Interface preferences of a minibinder against a DUF4180 domain

A helical leucine, met at both its side chain and its backbone, is the most distinctive residue of this site on the DUF4180 domain-containing protein of an Anaerolineales bacterium. All structures and changes in binding described here are computed, not measured in the laboratory.

Target sequence: MTQEKSNKHRFETPHRVLVVNRGSLLDEGVIRLISSNDDLDVSTVDFENEEVLFNDIVSRLPEVVVMGQNGGVRFDRLYELLTSFSTLEKLRMIIFHSNENSVDIFSKKCSNMTQCADFVQLVQGGD

Starting minibinder, 84 residues: SEERRRIRKEDLKLLQGILAAGAVEEIDKGSDKEEFEKLIEKHASKYTIFFIIFRHYLFDNGYKGKIYKYLLDKVAELEKLLAQ

Folding the sequences together gives this model.
Amino acid sequence: MTQEKSNKHRFETPHRVLVVNRGSLLDEGVIRLISSNDDLDVSTVDFENEEVLFNDIVSRLPEVVVMGQNGGVRFDRLYELLTSFSTLEKLRMIIFHSNENSVDIFSKKCSNMTQCADFVQLVQGGD
Amino acid sequence: SEERRRIRKEDLKLLQGILAAGAVEEIDKGSDKEEFEKLIEKHASKYTIFFIIFRHYLFDNGYKGKIYKYLLDKVAELEKLLAQ
């Protein structure tokens, strides 16, 4: 099981992950946790403000952005703006919380309706 | 610096809550990975995000029985920084 997956993965480009470091303990832990995974190409930026964060993402074009919750950032609006660029339309943003057992995941999934078997199934929560 | 101070206060509050819940002392008693995971699941409703994020470090560094002291040292460090 693991040997088969490990061999095939070594021929593919690692997934590009940008971790936004606000300087918290959990930020340090997240960086250490995901940097130990060979399938991920992890880089970090220091958090300054939403404008700098926007520019960091646009300049680096990551597949995934990981950040802790920050009250000074409208993540829904930031994600909508970033994904309006074709180079970032498949961006995923993962926001973790220090005081909750949850993460917020921002992502888009687009389906060709000629490939969907049943629109009602999509409404009901089908993939 | 005001943002940095706010983040340090959030870290301190998190660690103090974890220590006050008594979960770490029970998790420190775990003898292997399976028991460690069971203890994490037992406390999932309180501080699971911390233990999920730090589980790799805590388990692989062999600090069995020493997690509590490590966290107390971190609290002391944060309190010193916030006193400045």

That leucine is target L25. Binder helix 1 approaches it and its neighbours with I7, D11, L14 and L15, while helix 4 presents I53, F54 and H56 to the stretch from target L25 to L33. Each variant is made from the template, meaning the best design so far.

(1) The variant carrying L14R and F54W underperforms the starting design in silico. Binder L14 lay against target L26, whereas the arginine hydrogen-bonds to target N99. F54 covered target L25, L26 and G29, but the tryptophan finds no lasting partner. Lost nonpolar contact probably outweighs the gains, which include a salt bridge from binder K74 to target E28.

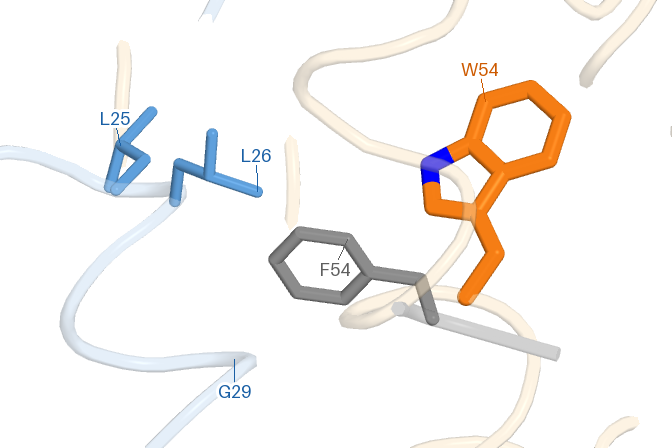
F54W beside target L25, L26 and G29, with the old side chain gray, the new one orange and target residues blue. Each close-up shows one of several predicted models, with close polar atoms joined by dashes; the description keeps to bonds found in a majority of the models.

(2) Combining E3A with F54I is predicted to impair binding. Position 3 makes no stable contact before or after, while isoleucine at 54 gives up the ring's contacts with target L25, L26 and G29. The shorter, branched side chain seems to cover this patch less well.

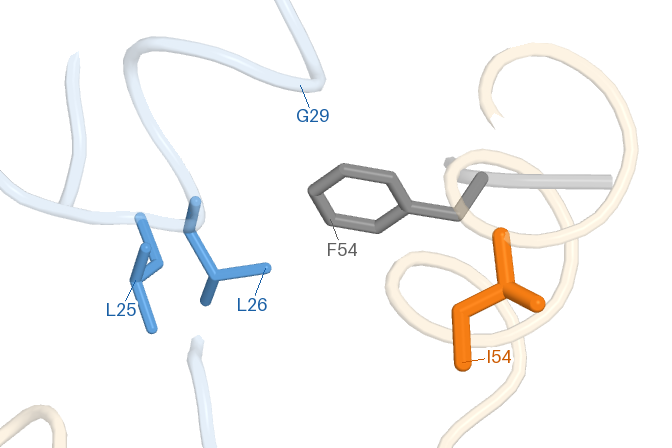
F54I with target L25, L26 and G29.

(3) D11T with I49V is predicted to be severely damaging, and the binder can no longer be placed reliably. D11 rested against target S24 and L25 and hydrogen-bonded to the L25 backbone, whereas I49 only grazed the region around target N101. Losing the aspartate's bond is the likelier cause, although this pair cannot establish it.

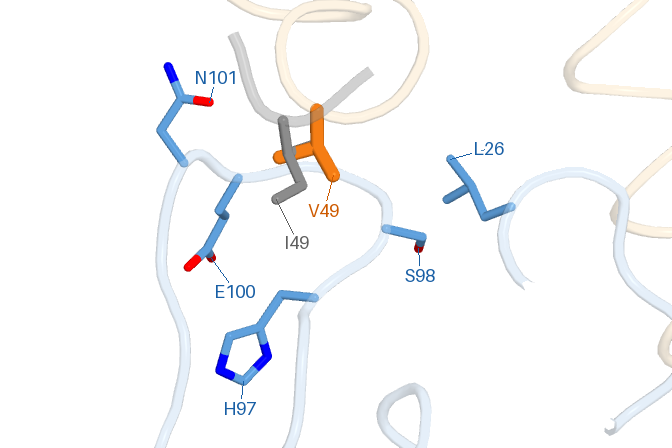
I49V near target H97, S98, E100 and N101.

(4) With H56D and Y68H, the design outperforms the template in silico by a wide margin. H56 leaned on target L33, which the aspartate scarcely reaches, and position 68 in helix 5 has no steady target partner in either form. Elsewhere, binder E10 gains a salt bridge to target R22, although binder R6 also brings a like charge near it. These contacts do not readily explain so large a gain. Both replacements pass into the new template.

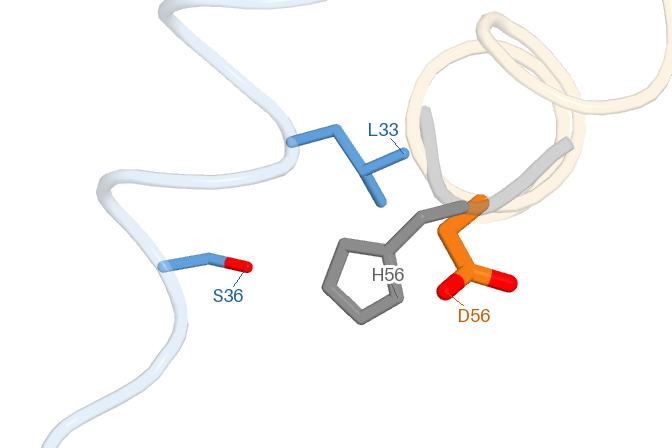
H56D alongside target L33 and S36.

(5) F51Q and L72K together are predicted to improve binding. Neither position, in helices 4 and 5 respectively, holds the target before or after, but the binder shifts. Its E3 gains a hydrogen bond to target N70, its F50 reaches target F96 and H97, and its R6 leaves target R22. Binder I7 and L14 lose contact with target R22 and S98, respectively. The benefit appears indirect, perhaps through better aromatic packing and less repulsion, and this variant becomes the template.

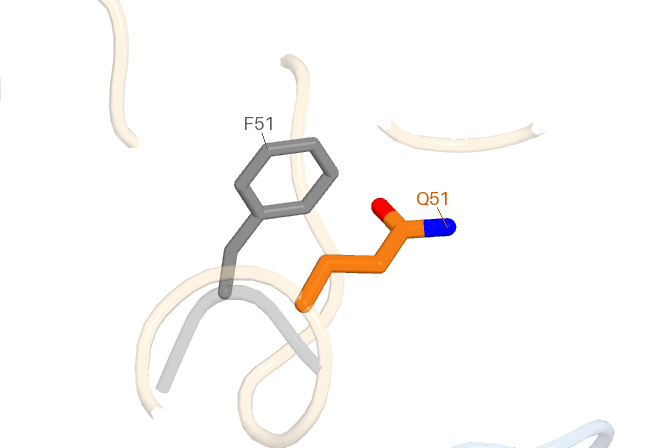
F51Q, with no target residue near enough to be drawn.

(6) The pair D11M and K13Y is predicted to impair binding sharply, leaving no dependable model of the complex. Methionine lacks the carboxylate with which D11 bonded to the backbone of target L25, and tyrosine puts a bulky ring where K13 met target N99. Either could contribute, though the parallel with D11T points toward position 11.

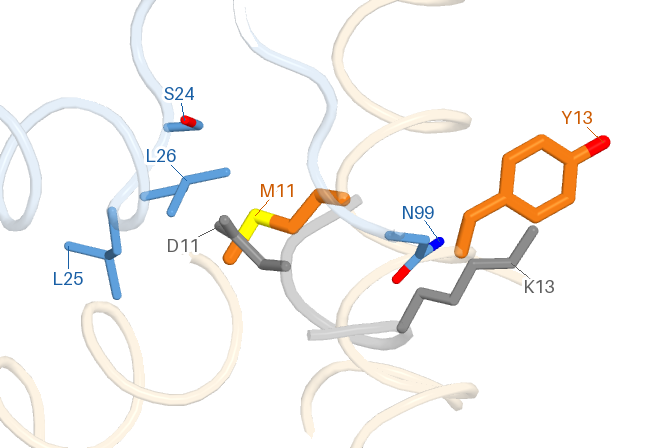
D11M and K13Y with target S24, L25, L26 and N99.

(7) E3R with R55L is predicted to be tolerated, with no clear change. Position 3 trades its hydrogen bond to target N70 for one to the target R22 backbone and a contact with target F47. Position 55 stays out of the interface. Binder T48 and F50 also exchange some partners, so gains and losses may cancel. The template is retained.

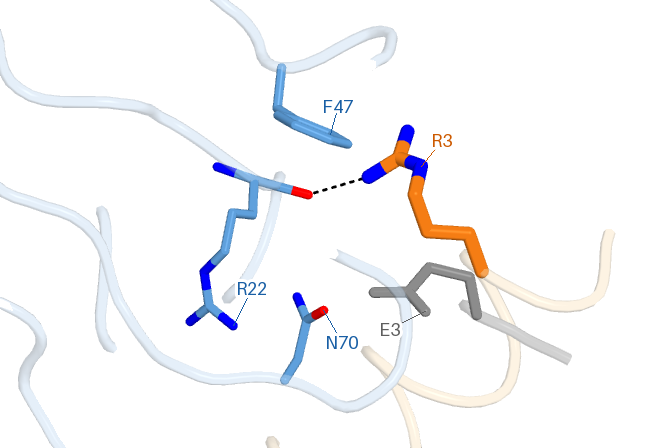
E3R among target R22, F47 and N70.

(8) A variant bearing I7D and I49V greatly underperforms in silico, and its placement on the target is uncertain. In the template, I7 sits against target S24, and I49 both touches target N101 and makes a backbone hydrogen bond to it. A carboxylate at 7 may be costly to shield from water, and is a harsher chemical change than shortening I49 by one carbon.

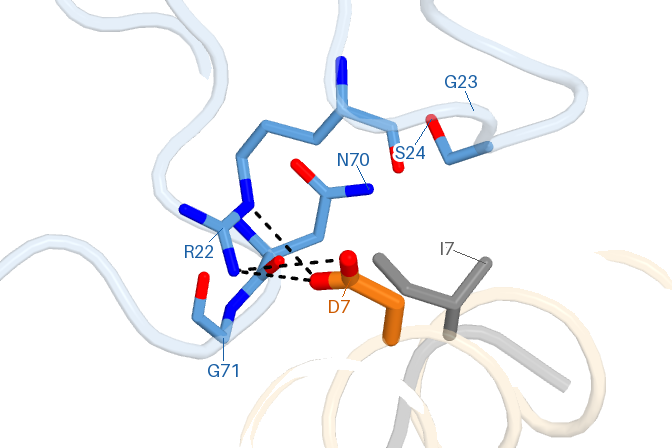
I7D near target R22, G23, S24 and N70.

(9) E3G with D11E is predicted to be highly damaging. Glycine forfeits the hydrogen bond to target N70. Glutamate at 11 still bonds to the target L25 backbone but no longer rests on target S24, while binder L15 loses target L25 and binder N61 loses its bond to target R32. The extra methylene may upset the spacing of the interface, and glycine may also loosen helix 1.

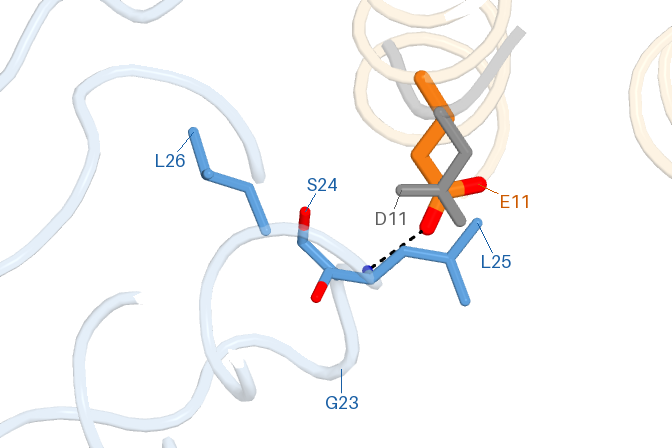
D11E beside target G23, S24, L25 and L26.

(10) Introducing L15W and I53L is predicted to impair binding greatly, and no trustworthy arrangement emerges. L15 had contacted target L25, and I53 had fitted against target G29, V30 and L33. A glycine lets helices approach closely, so even an isomer might fit poorly there, but the bulk of tryptophan is an equally plausible cause.

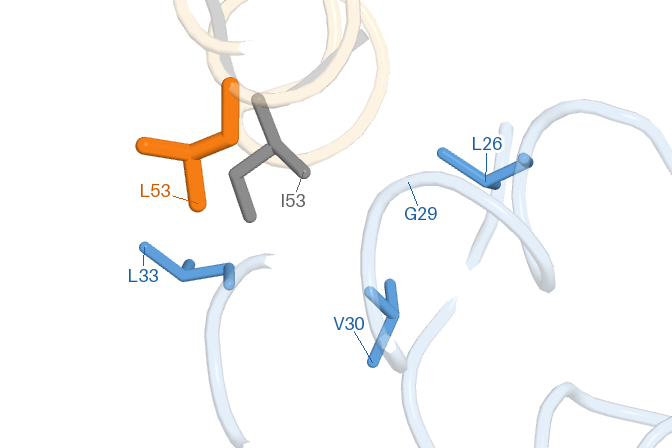
I53L facing target L26, G29, V30 and L33.

(11) The L14M and K74R variant underperforms in silico. Methionine preserves the contact with target L26, but arginine only brushes target L25, against which the lysine had lain. Binder F50 also loses target N101. Both replacements are conservative, which suggests that side-chain shape matters around these leucines as well as polarity.

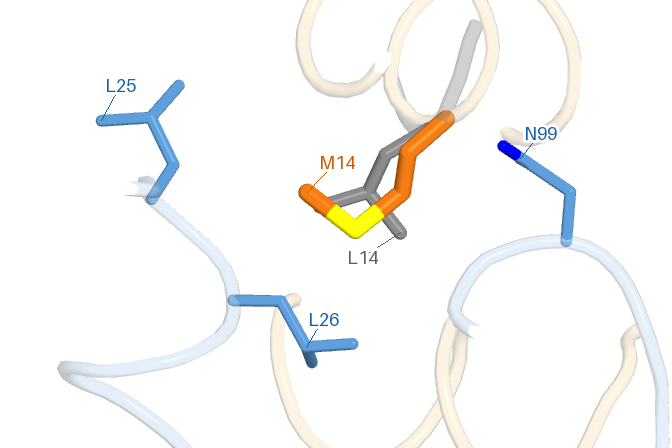
L14M with target L25, L26 and N99.

(12) Together, I7E and D60E are predicted to be damaging. Glutamate at 7 abandons target S24 and merely skims target R22 and N70. Position 60 stays against target R32, exchanging a backbone hydrogen bond for a salt bridge. As with I7D, an acid seems a poor substitute for the isoleucine, and the new charge pair does not rescue the variant.

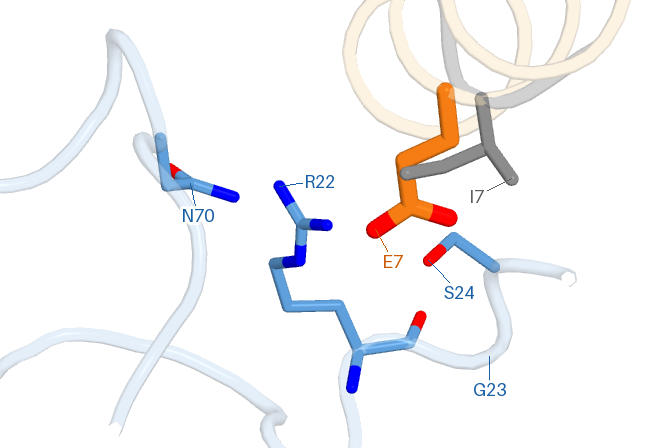
I7E near target R22, G23, S24 and N70.

(13) F50T combined with F54I underperforms the template in silico. F50 spanned target L26, F96, H97, S98 and N101; threonine keeps only L26 and S98, adding a hydrogen bond to the latter's backbone. Isoleucine at 54 holds target L26 but releases target L25, as does binder K74. The added polar bond probably cannot repay the surface that the rings covered.

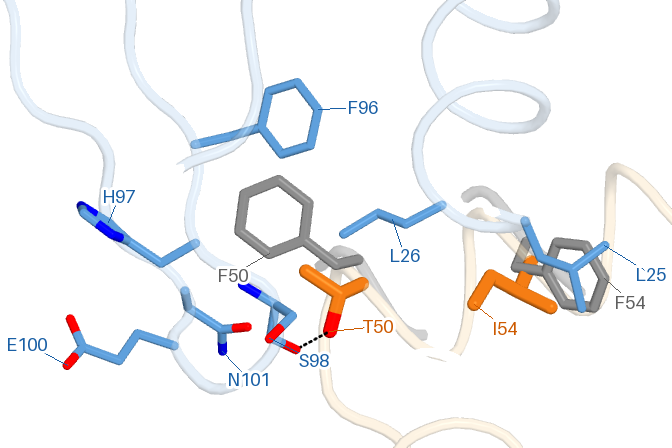
F50T and F54I with target L25, L26, F96, H97, S98 and N101.

(14) For K13A with L14Y, the prediction is a large impairment of binding. Alanine loses the lysine's contact with target N99, while tyrosine retains target L26 and extends to target S98. Binder F50 meanwhile leaves target H97 and S98 for V103. The larger ring may displace F50, but the shortening of K13 could matter as much.

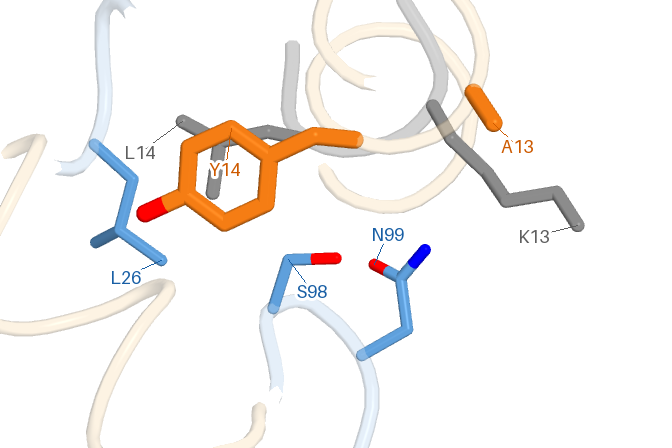
L14Y and K13A beside target L26, S98 and N99.

(15) H43N and I49V are predicted to be tolerated, performing about as well as the template, which is kept. Position 43 in helix 3 has no steady target contact in either form. Valine at 49 loses the packing against target N101 but retains the backbone hydrogen bond, and binder N61 loses its bond to target R32. This tolerance implies that D11T and I7D were the main liabilities in variants 3 and 8.

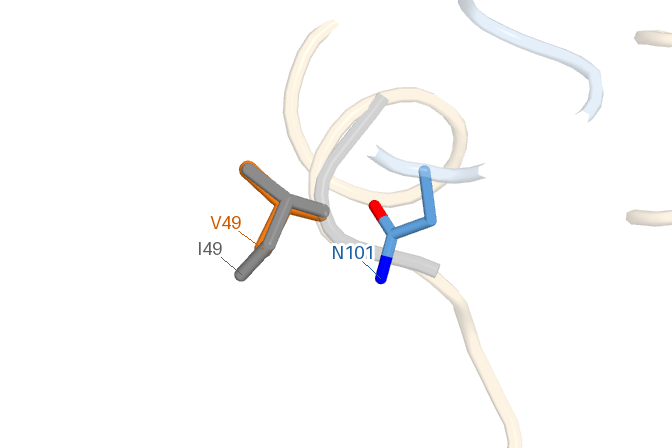
I49V next to target N101.

(16) Pairing E3R with Y70M is predicted to impair binding. The arginine again leaves target N70 for target F47 and the R22 backbone. Methionine loses the faint contact of binder Y70 with target L25, and binder T48 and F50 both release target N101. Since E3R was tolerated in variant 7, suspicion falls on Y70M, perhaps through the way helix 5 supports the fold.

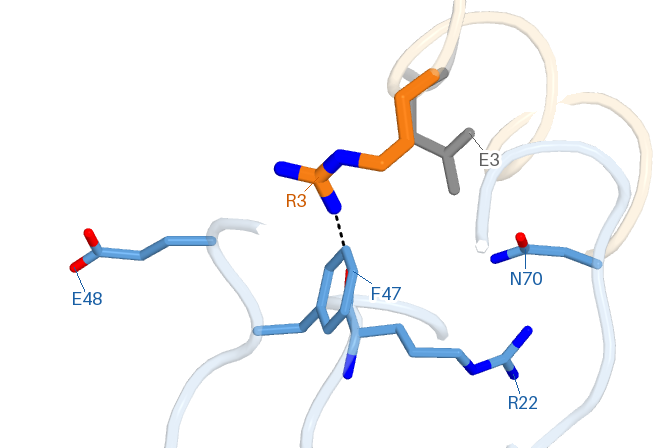
E3R with target R22, F47, E48 and N70.

(17) The variant with L15Q and Y57K underperforms heavily in silico, with no credible binding geometry. Y57 had lain across target E28, G29 and R32 and hydrogen-bonded to E28. Lysine removes that flat surface and would bring positive charge near target R32, while glutamine offers target L25 a polar neighbour in place of leucine. Their effects cannot be separated.

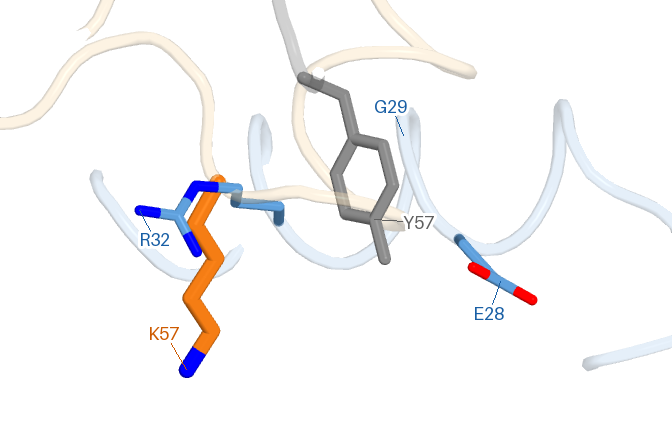
Y57K, laid onto the template's pose, with target E28, G29 and R32.

(18) L14E with Y57R is predicted to be very damaging, and the position of the binder is again unresolved. Glutamate would put a charge where L14 met target L26. Arginine could in principle pair with target E28, the tyrosine's hydrogen-bond partner, but might be repelled by target R32. Both basic replacements of Y57 come with the loss of a contacting leucine, so the tyrosine's own share remains uncertain.

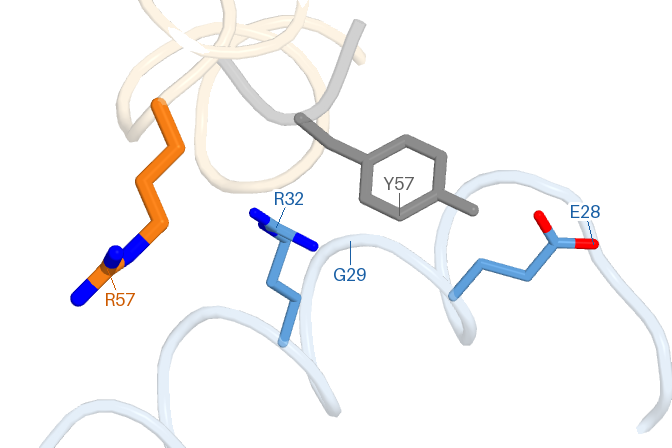
Y57R, superimposed on the template's pose, with target E28, G29 and R32.

(19) I49M with F54Y underperforms in silico. Methionine keeps the backbone hydrogen bond to target N101 without the isoleucine's packing, and tyrosine meets target L25 and L26 as phenylalanine did. The contacts explain little, since valine at 49 tolerated a similar loss. One possibility is the cost of placing a hydroxyl beside the leucines.

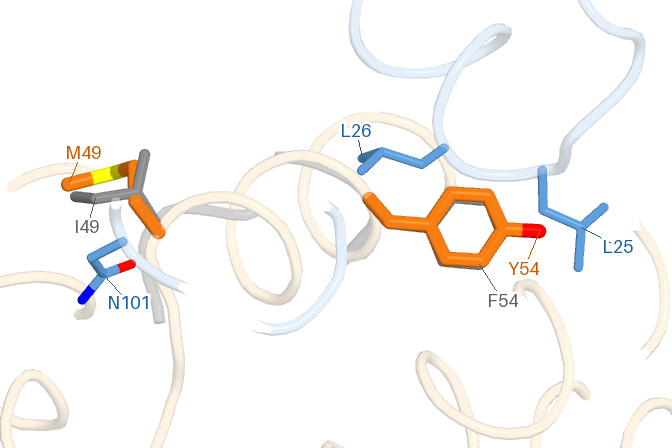
F54Y and I49M with target L25, L26 and N101.

The best design overall is variant 5, which carries F51Q, H56D, Y68H and L72K. It far outperforms the starting design in silico, and its interface is modelled with confidence.

Final sequence: SEERRRIRKEDLKLLQGILAAGAVEEIDKGSDKEEFEKLIEKHASKYTIFQIIFRDYLFDNGYKGKIHKYLKDKVAELEKLLAQ

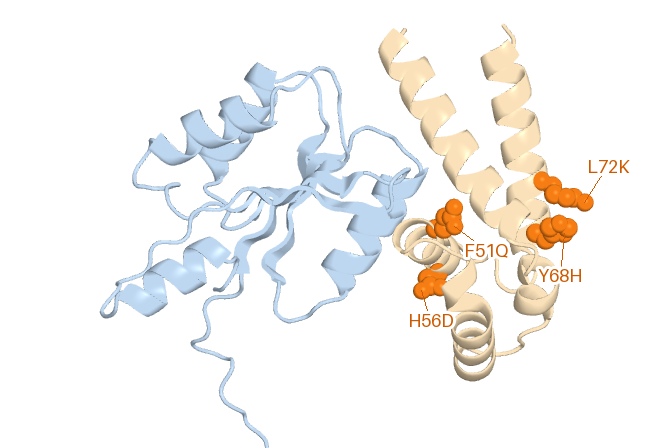
The whole final complex, with the target pale blue, the binder pale orange and the side chains that differ from the start as orange spheres.

The predictions favor a binder that surrounds target L25 and L26 with well-fitted nonpolar side chains: leucines at 14 and 15, phenylalanine at 54, and another at 50 that extends toward target F96 and H97. Beside this core they favor a short aspartate at 11, bonded to the target L25 backbone, and isoleucine at 7 against target S24. Along the target helix, the preferred design sets I53 over target G29, V30 and L33, and Y57 across target E28 and R32. Polar contacts line the rim, joining binder E10 to target R22 and binder D60 and N61 to target R32.

The same predictions argue against replacing D11, placing acids at 7, introducing charge or extra bulk at 14 and 15, and exchanging the aromatic residues at 50, 54 and 57. Because replacements come in pairs, these assignments are inferences. Valine at 49 and arginine at 3 appear acceptable, and the predicted gains come from polar replacements at the edge of the interface or outside it, with the central side chains left intact.